The target was the carboxypeptidase inhibitor from Cucujiformia.

Target sequence: MLPSFVLLFFISSTAFSIESNFYREEPCANVRGYCVLEKECPHSVESSFKQLCRNQMNEGAVCCQNFPTKQLNCLQLHNECKRKSECPDFINLGQKGCKPGDTCCVLVS

Starting minibinder sequence: QPNYIFPSTQDLGSFLMKLSEMAKKLGLKKEAEEIVEDVKKSIEENQKESDIYELLMELVEQMEKWLEKLN

Here is the predicted structure of the unmutated complex.
């Protein structure tokens, strides 16, 4: 139990606190919002804004307006945690909640 | 003088990838540096109020450093 507790600690912390990974949707972007879990929005979300992340509503996404981007982790900014060696420096946003050895890399097509 | 507007960090990131190819594969380092300076000015003039302004500027400044180190 206690050795598994250390592993549970790593798994629970990672999975629980920062794992919303919703992509940008235009209706929400047009009002300067971000598609996040409702619990991650620092203020109440108006009912009309709950429909602005339509393609991700079944996964719990709501449109959070005025969300401070400095508090957003890499996945919430619609970027990707990758190994530092796989991310060109000029699209590297730094740690932003990625695990050690990884960095927040701008998604490019 | 073109206006460069980037609604997302992904839009800027894709643009910077293309500039890296222009500088590295085509040997057009000086041309890429001139475009990056124009991009920087455009973001400062047109996107300073944007939620992503600091992220955009961080990427542009990293591109400036990357180009400077390119042979």
């Amino acid at each position: 139990m206690l050795p598994s507790f250390v592993l549970l600690f790593f798994i629970s912390s990672t999975a629980f606190s920062i794992e919303s990974n919703f992509y940008r949707e235009e209706p929400c972007a047009n009002v300067r919002g971000y598609c996040v879990l409702e619990k991650e929005c620092p203020h109440s979300v108006e009912s009309s804004f709950k429909q602005l992340c339509r393609n991700q509503m079944n996964e719990g996404a709501v449109c959070c307006q005025n969300f401070p981007t400095k508090q957003l982790n890499c996945l919430q900014l619609h970027n990707e945690c990758k190994r530092k060696s796989e991310c060109p420096d000029f699209i590297n946003l730094g740690q932003k909640g990625c695990k050690p050895g990884d960095t927040c890399c701008v998604l490019v097509s | 003088q073109p206006n460069y507007i980037f609604p997302s960090t992904q839009d800027l990131g894709s643009f910077l990838m293309k500039l890296s190819e222009m500088a590295k594969k085509l040997g057009l380092k000086k041309e890429a540096e001139e475009i990056v300076e124009d991009v920087k000015k455009s973001i400062e003039e047109n996107q300073k109020e944007s939620d992503i302004y600091e992220l955009l500027m961080e990427l542009v400044e990293q591109m400036e450093k990357w180009l400077e180190k390119l042979n």

All structures and outcomes described here were computed, and none was measured.

The first design applied G13L/M63F to the starting sequence, the initial baseline. The binder's Gly13, in helix 1, had grazed the target's Ile91, Val106 and Val108, while Met63, in helix 3, rested against target Phe90. The design ranked far lower, with no reliable binding pose. One or both larger side chains may have crowded a closely fitting hydrophobic surface.

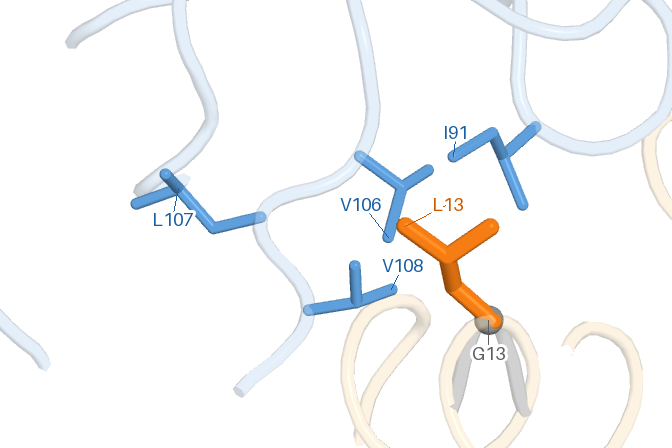
G13L overlaid on the baseline pose near target Ile91, Val106, Leu107 and Val108, with the old residue gray, the new one orange and the target's residues blue. The close-ups each come from a single predicted structure, whose polar contacts are dashed; the description keeps to bonds found in a majority of the models.

T9R/L55M/E58R changed Thr9 in helix 1, which lay against target Val106, and two helix 3 residues: Leu55, against target Leu77, and Glu58, at the edge of target Leu93. It scored far below the baseline and could not be placed with confidence. Two long, charged arginines plausibly suited these nonpolar neighbors poorly, though the methionine may have contributed.

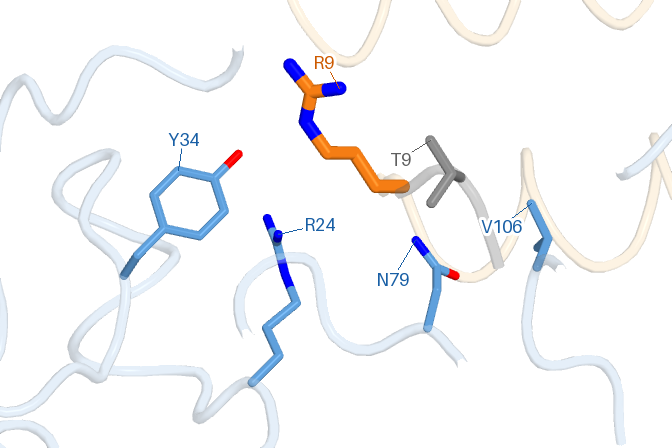
T9R overlaid on the baseline pose, with target Arg24, Tyr34, Asn79 and Val106.

E54D/E58F/Q62M fell entirely within helix 3. Glu54 had formed a salt bridge with target Lys70, Glu58 skimmed target Leu93, and Gln62 touched target Phe90 while hydrogen bonding to the target backbone at Asp89 and Asn92. The combination was predicted to be severely damaging. No dependable pose emerged to show whether the shorter acid, the bulky ring or the lost amide was responsible.

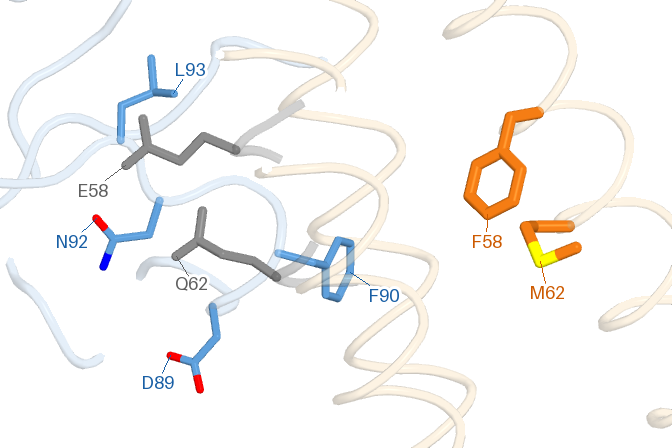
Q62M and E58F overlaid on the baseline pose, with target Asp89, Phe90, Asn92 and Leu93.

E54L/E58N neutralized the same two glutamates, next to target Lys70 and Leu93 respectively. This was a much poorer predicted binder, and its placement was uncertain. Leucine cannot form a salt bridge, so lost attraction to the lysine was one possible cause.

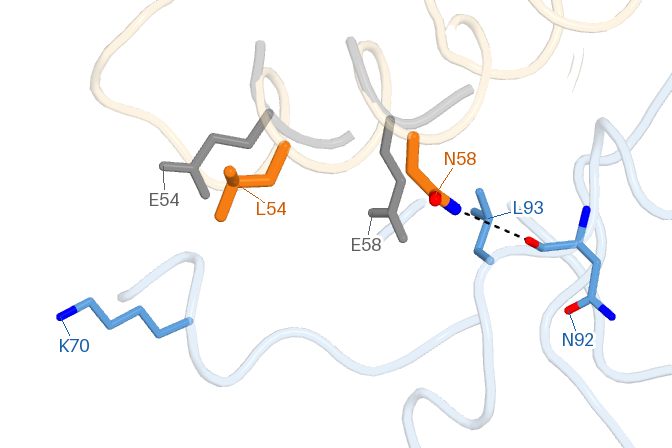
E58N and E54L with target Lys70, Asn92 and Leu93.

Q62L alone replaced the glutamine that lay on target Phe90 and bonded to the nearby target backbone. It ranked higher and became the baseline. Leu62 gave up the hydrogen bonds but kept the contact with Phe90. A shorter, branched side chain probably fitted beside the ring better, and the glutamine's bonds may not have repaid the cost of holding it there.

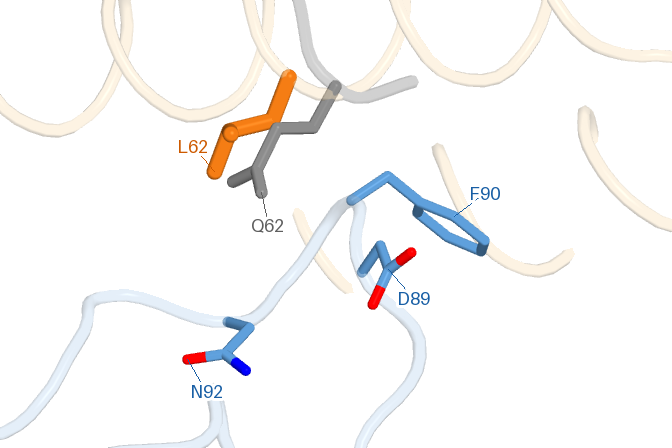
Q62L with target Asp89, Phe90 and Asn92.

E49P/E54K altered the binder's loop residue Glu49, whose backbone hydrogen bonded to target Arg32, and Glu54, which now bonded to target Thr69. The pair was predicted to destabilize the complex greatly, leaving no trustworthy pose. Proline may have distorted the loop, or the new lysine may have been repelled by target Lys70.

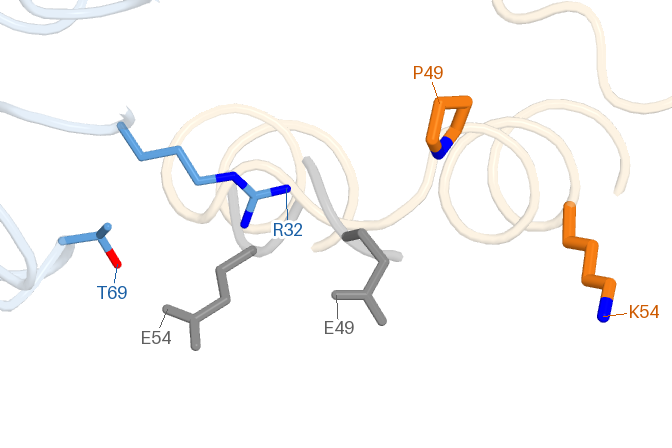
E49P and E54K overlaid on the baseline pose, with target Arg32 and Thr69.

In M17Y/E58L, the helix 1 methionine had nestled among the target's Pro88, Phe90 and Val108, whereas Glu58 only brushed target Leu93. The design scored far below the baseline and had no convincing pose. A rigid tyrosine perhaps could not follow a surface that flexible methionine fitted, but its effect was not separated from that of E58L.

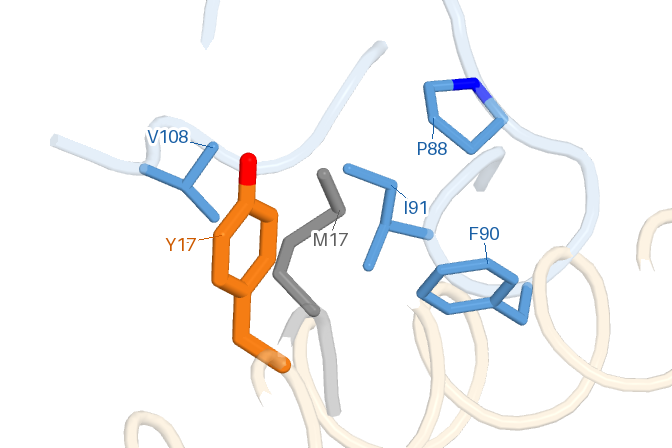
M17Y overlaid on the baseline pose, with target Pro88, Phe90, Ile91 and Val108.

D51E/E54Q/L59V made three conservative mutations. The binder's loop residue Asp51 had paired with target Arg24 and hydrogen bonded to target Tyr34, Glu54 bonded to target Thr69, and Leu59 in helix 3 sat against the target's Ile91, Leu93 and Val106. The design ranked lower. Glu51 only skimmed target Arg32 and Thr69, Gln54 had no lasting partner, and Val59 scarcely reached target Phe90, Leu93 and Val106. Valine seemed too short for this patch, although the lost polar contacts could also have mattered.

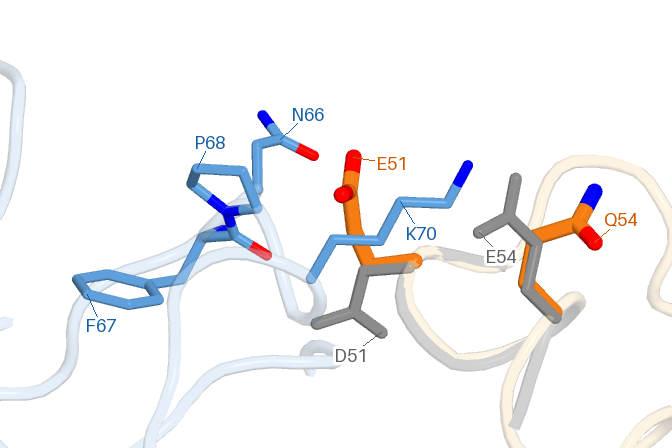
D51E and E54Q, with the baseline binder overlaid on the new pose, near target Asn66, Phe67, Pro68 and Lys70.

T9I/L28K replaced Thr9, by then in light contact with target Leu77, Asn79 and Val106, and Leu28, a loop residue with no consistent target contact. The pair was predicted to be advantageous and was carried forward. Ile9 kept those light contacts and also grazed target Leu93, while Lys28 stayed off the interface. Isoleucine plausibly suited the nonpolar patch better, but so small a change in contacts did not settle which mutation helped.

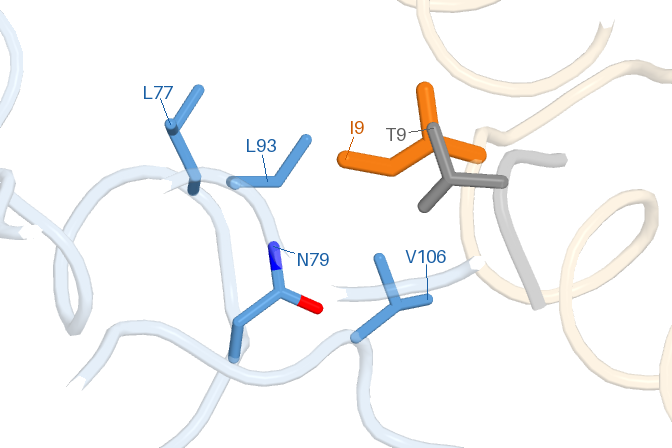
T9I with target Leu77, Asn79, Leu93 and Val106.

L62N exchanged the leucine lying on target Phe90 for a polar residue of similar shape. It was predicted to be tolerated, ranking about level, and the baseline kept leucine. Asn62 still met Phe90 and added a hydrogen bond to the backbone of target Asn92. Size and shape therefore appeared to matter more here than hydrophobicity alone.

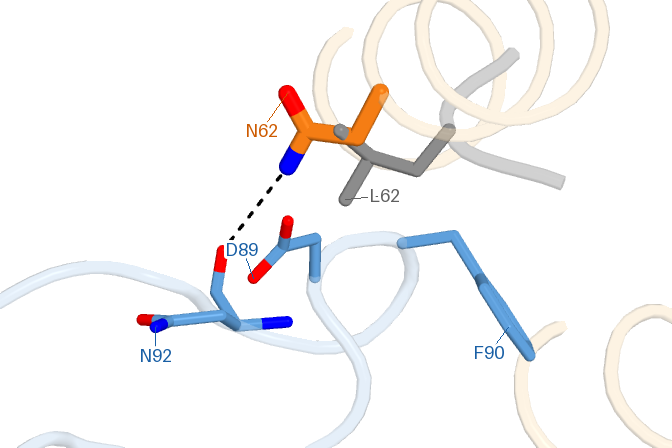
L62N with target Asp89, Phe90 and Asn92.

E49R/L55K/E58K put positive charges in place of Glu49, now without a regular target partner, and Leu55 and Glu58, which lightly touched target Leu77 and Leu93 respectively. The design ranked far lower and its pose was unresolved. Repulsion from the target's Arg32 and Lys70 was a reasonable explanation, as was the loss of nonpolar surface at position 55.

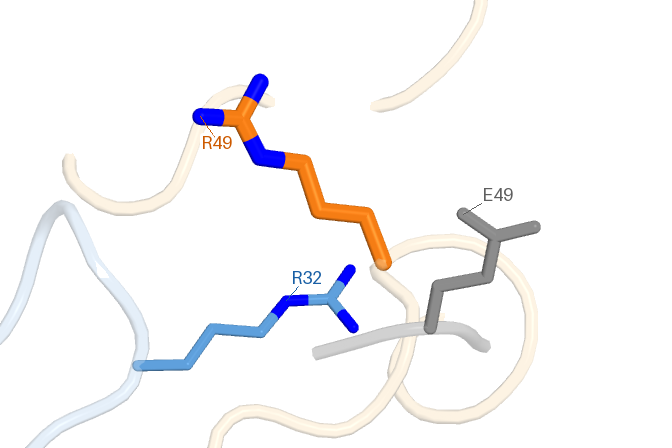
E49R overlaid on the baseline pose, with target Arg32.

L16K/D51G changed Leu16 in helix 1, which pressed on target Phe90, and Asp51, then loosely touching target Arg32, Tyr34 and Thr69. The result was a far poorer predicted binder with no reliable placement. Lysine may have brought a charge into the nonpolar cluster around the ring, and glycine may have loosened the binder's loop.

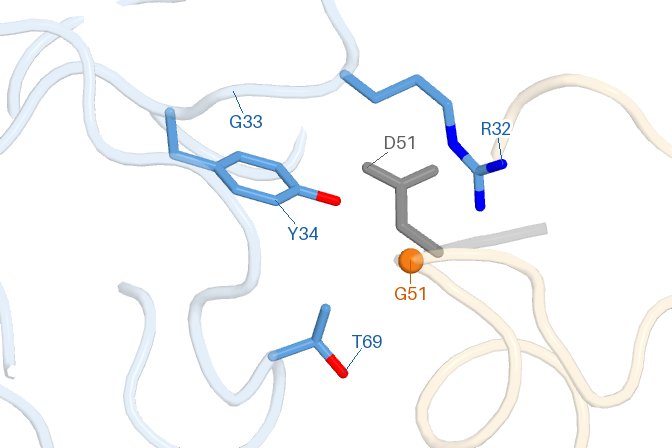
D51G with target Arg32, Gly33, Tyr34 and Thr69.

I9N/L16R made two helix 1 positions polar: Ile9, which grazed the target's Leu77, Asn79, Leu93 and Val106, and Leu16, beside target Phe90. These mutations were predicted to be highly damaging, and the complex could not be modelled confidently. Burying either polar group would probably have cost favorable interactions with water.

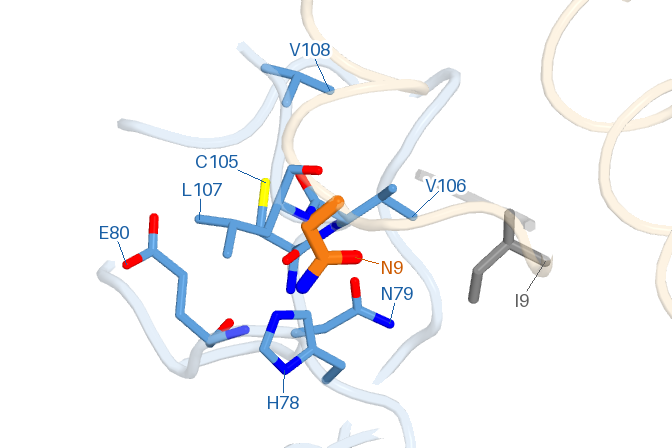
I9N overlaid on the baseline pose, with target His78 to Glu80 and Cys105 to Val108.

M63I put a branched side chain where the binder's methionine met target Phe90. It scored about the same as the baseline and was not retained. Ile63 also rested on the ring, suggesting that this contact did not need methionine's length or sulfur.

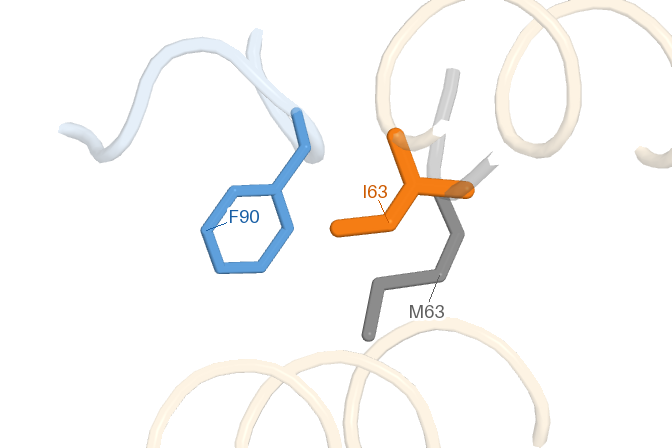
M63I with target Phe90.

L26G/L56N/M63V shortened that same neighbor of target Phe90 and replaced Leu26 in helix 1 and Leu56 in helix 3, neither in sustained contact with the target. It scored above the baseline and took its place. Val63 stayed on Phe90, and Gly26 and Asn56 remained outside the interface. Elsewhere, the binder's Ile9, Met17 and Asp51 gained packing against target Leu93, Ile91 and Thr69 respectively. The binder may have settled a little differently on the target, but no single mutation could be credited.

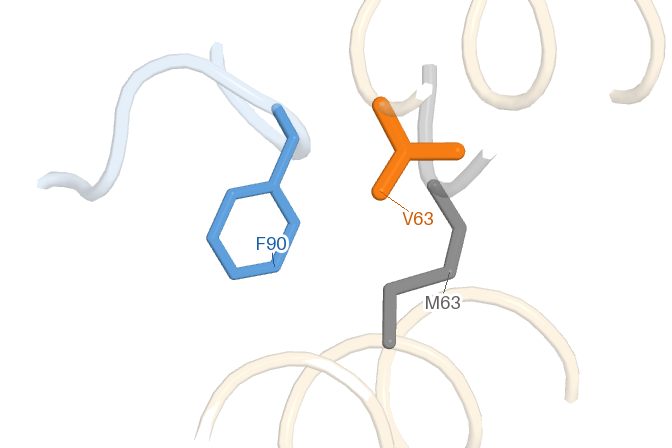
M63V with target Phe90.

Q10Y replaced a helix 1 glutamine that hydrogen bonded to target Asn79 and to the target backbone at Leu77 and His78, while lying against target His78 and Leu107. The mutation was predicted to destabilize the complex. Tyr10 lay along target Leu107, Val108 and Ser109 without those bonds, and the binder's Met17 lost its packing against target Ile91. The ring's contacts apparently did not make up for the amide's hydrogen bonds.

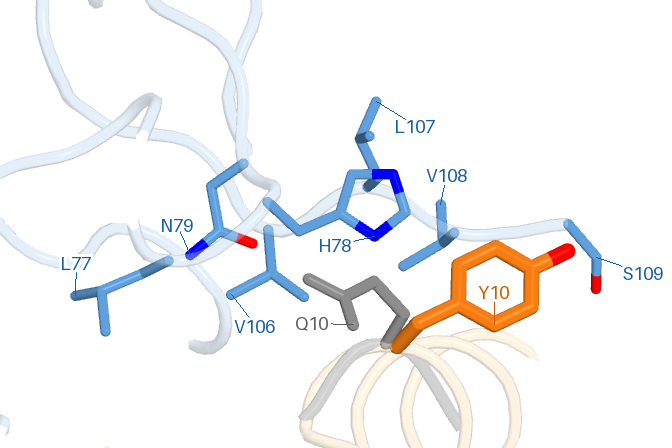
Q10Y with target Leu77 to Asn79 and Val106 to Ser109.

L62Q restored the starting residue in place of the leucine on target Phe90. It ranked far lower. Gln62 nevertheless touched the ring and bonded to the target backbone at Asp89, Phe90 and Asn92, while packing against target Leu93 passed from the binder's Ile9 to its Leu59. These contacts did not explain so large a drop, although the direction agreed with Q62L. The longer amide may have forced a less favorable seating.

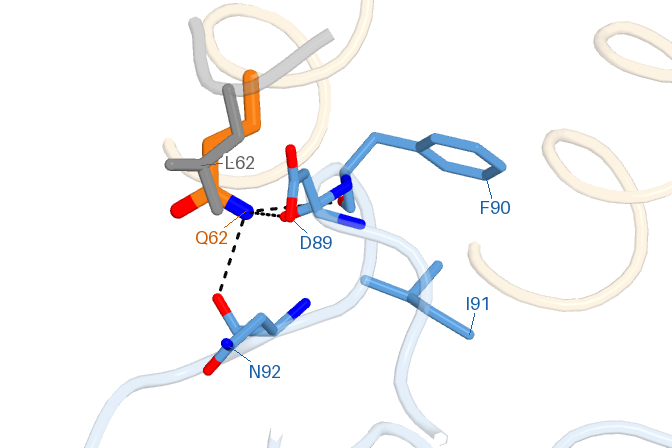
L62Q with target Asp89, Phe90, Ile91 and Asn92.

Q10S/L16F/L62M shortened the glutamine bonded to target Leu77, His78 and Asn79, and changed two leucines flanking target Phe90. It was a poorer predicted binder than the baseline. Ser10 bonded only to the backbone of target Leu107. Phe16 and Met62 stayed on Phe90, with Met62 also reaching target Ile91 and Asn92. The binder's Leu55 replaced Ile9 against target Leu93, and Met17 lost its packing with target Ile91. Loss of the Gln10 bonds was a likely contributor, as in Q10Y.

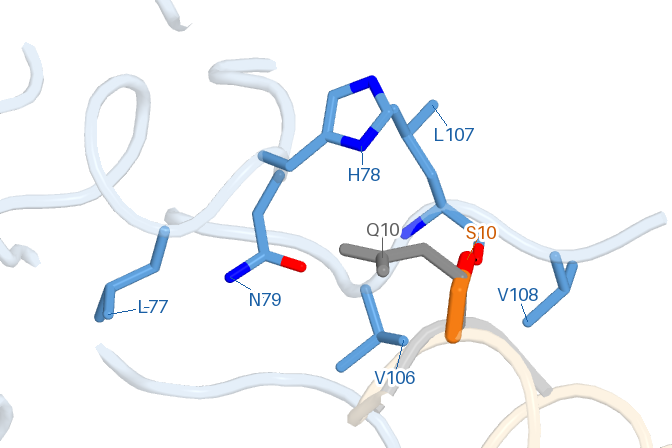
Q10S with target Leu77 to Asn79 and Val106 to Val108.

Q10N/G13A/L59N altered the same hydrogen-bonding glutamine, along with Gly13, close to target Ile91, Val106 and Val108, and Leu59, seated on target Ile91 and Val106. It scored far below the baseline, with no credible pose. A shorter reach at position 10, crowding at 13 and a polar group on a hydrophobic patch at 59 were all possible causes.

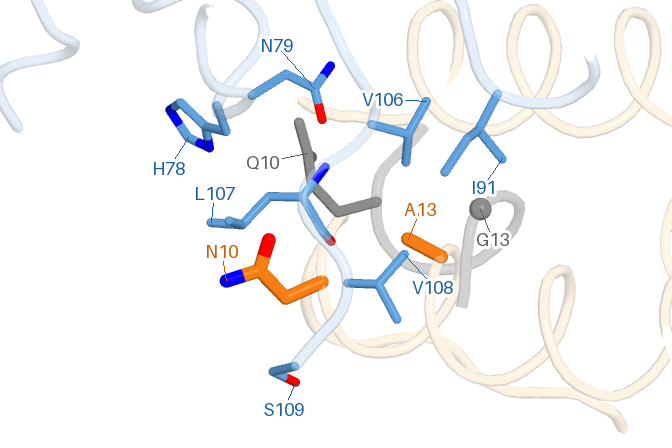
Q10N and G13A with target His78, Asn79, Ile91 and Val106 to Ser109.

The best design overall carried T9I/L26G/L28K/L56N/Q62L/M63V. It ranked far higher than the starting design, and its interface was predicted with confidence.

Final sequence: QPNYIFPSIQDLGSFLMKLSEMAKKGGKKKEAEEIVEDVKKSIEENQKESDIYELNMELVELVEKWLEKLN

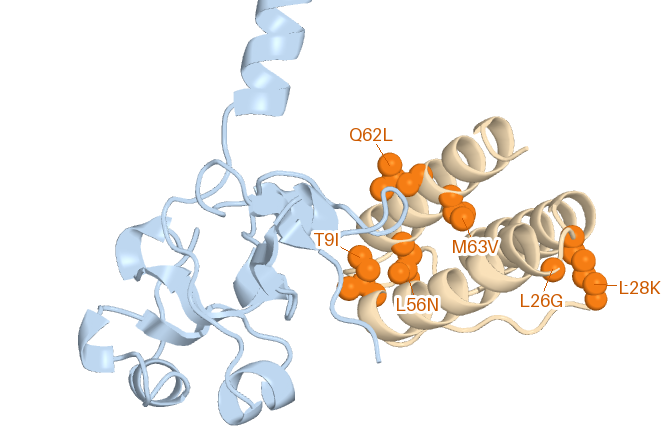
The whole final complex, with the target pale blue, the binder pale orange and side chains that differ from the start shown as orange spheres.

The predictions favored a binder that surrounded target Phe90 with a mostly nonpolar cluster: Leu16, Met17 and Ser20 from helix 1, and Leu62, Val63 and Trp66 from helix 3. Position 62 did best with compact leucine or asparagine, and position 63 accepted methionine, isoleucine or valine. The binder's aliphatic Ile9, Leu55 and Leu59 covered the target's Leu77, Ile91, Leu93 and Val106. Glutamine was preferred at position 10, where it bonded to target Leu77, His78 and Asn79. Further hydrogen bonds joined the binder's Ser14, which was never varied, to target Ser109, and its Asp51 backbone to target Thr69.

The clearest choices to avoid, each tested alone, were glutamine at 62 and tyrosine at 10. On weaker evidence from combined mutations, the predictions also disfavored enlarging Gly13, tyrosine at 17, positive charge at 9, 16 or 55, and a smaller or polar residue at 59. Every design that changed Asp51, Glu54 or Glu58 ranked lower, so keeping these binder acids was the safer choice, although none was tested in isolation.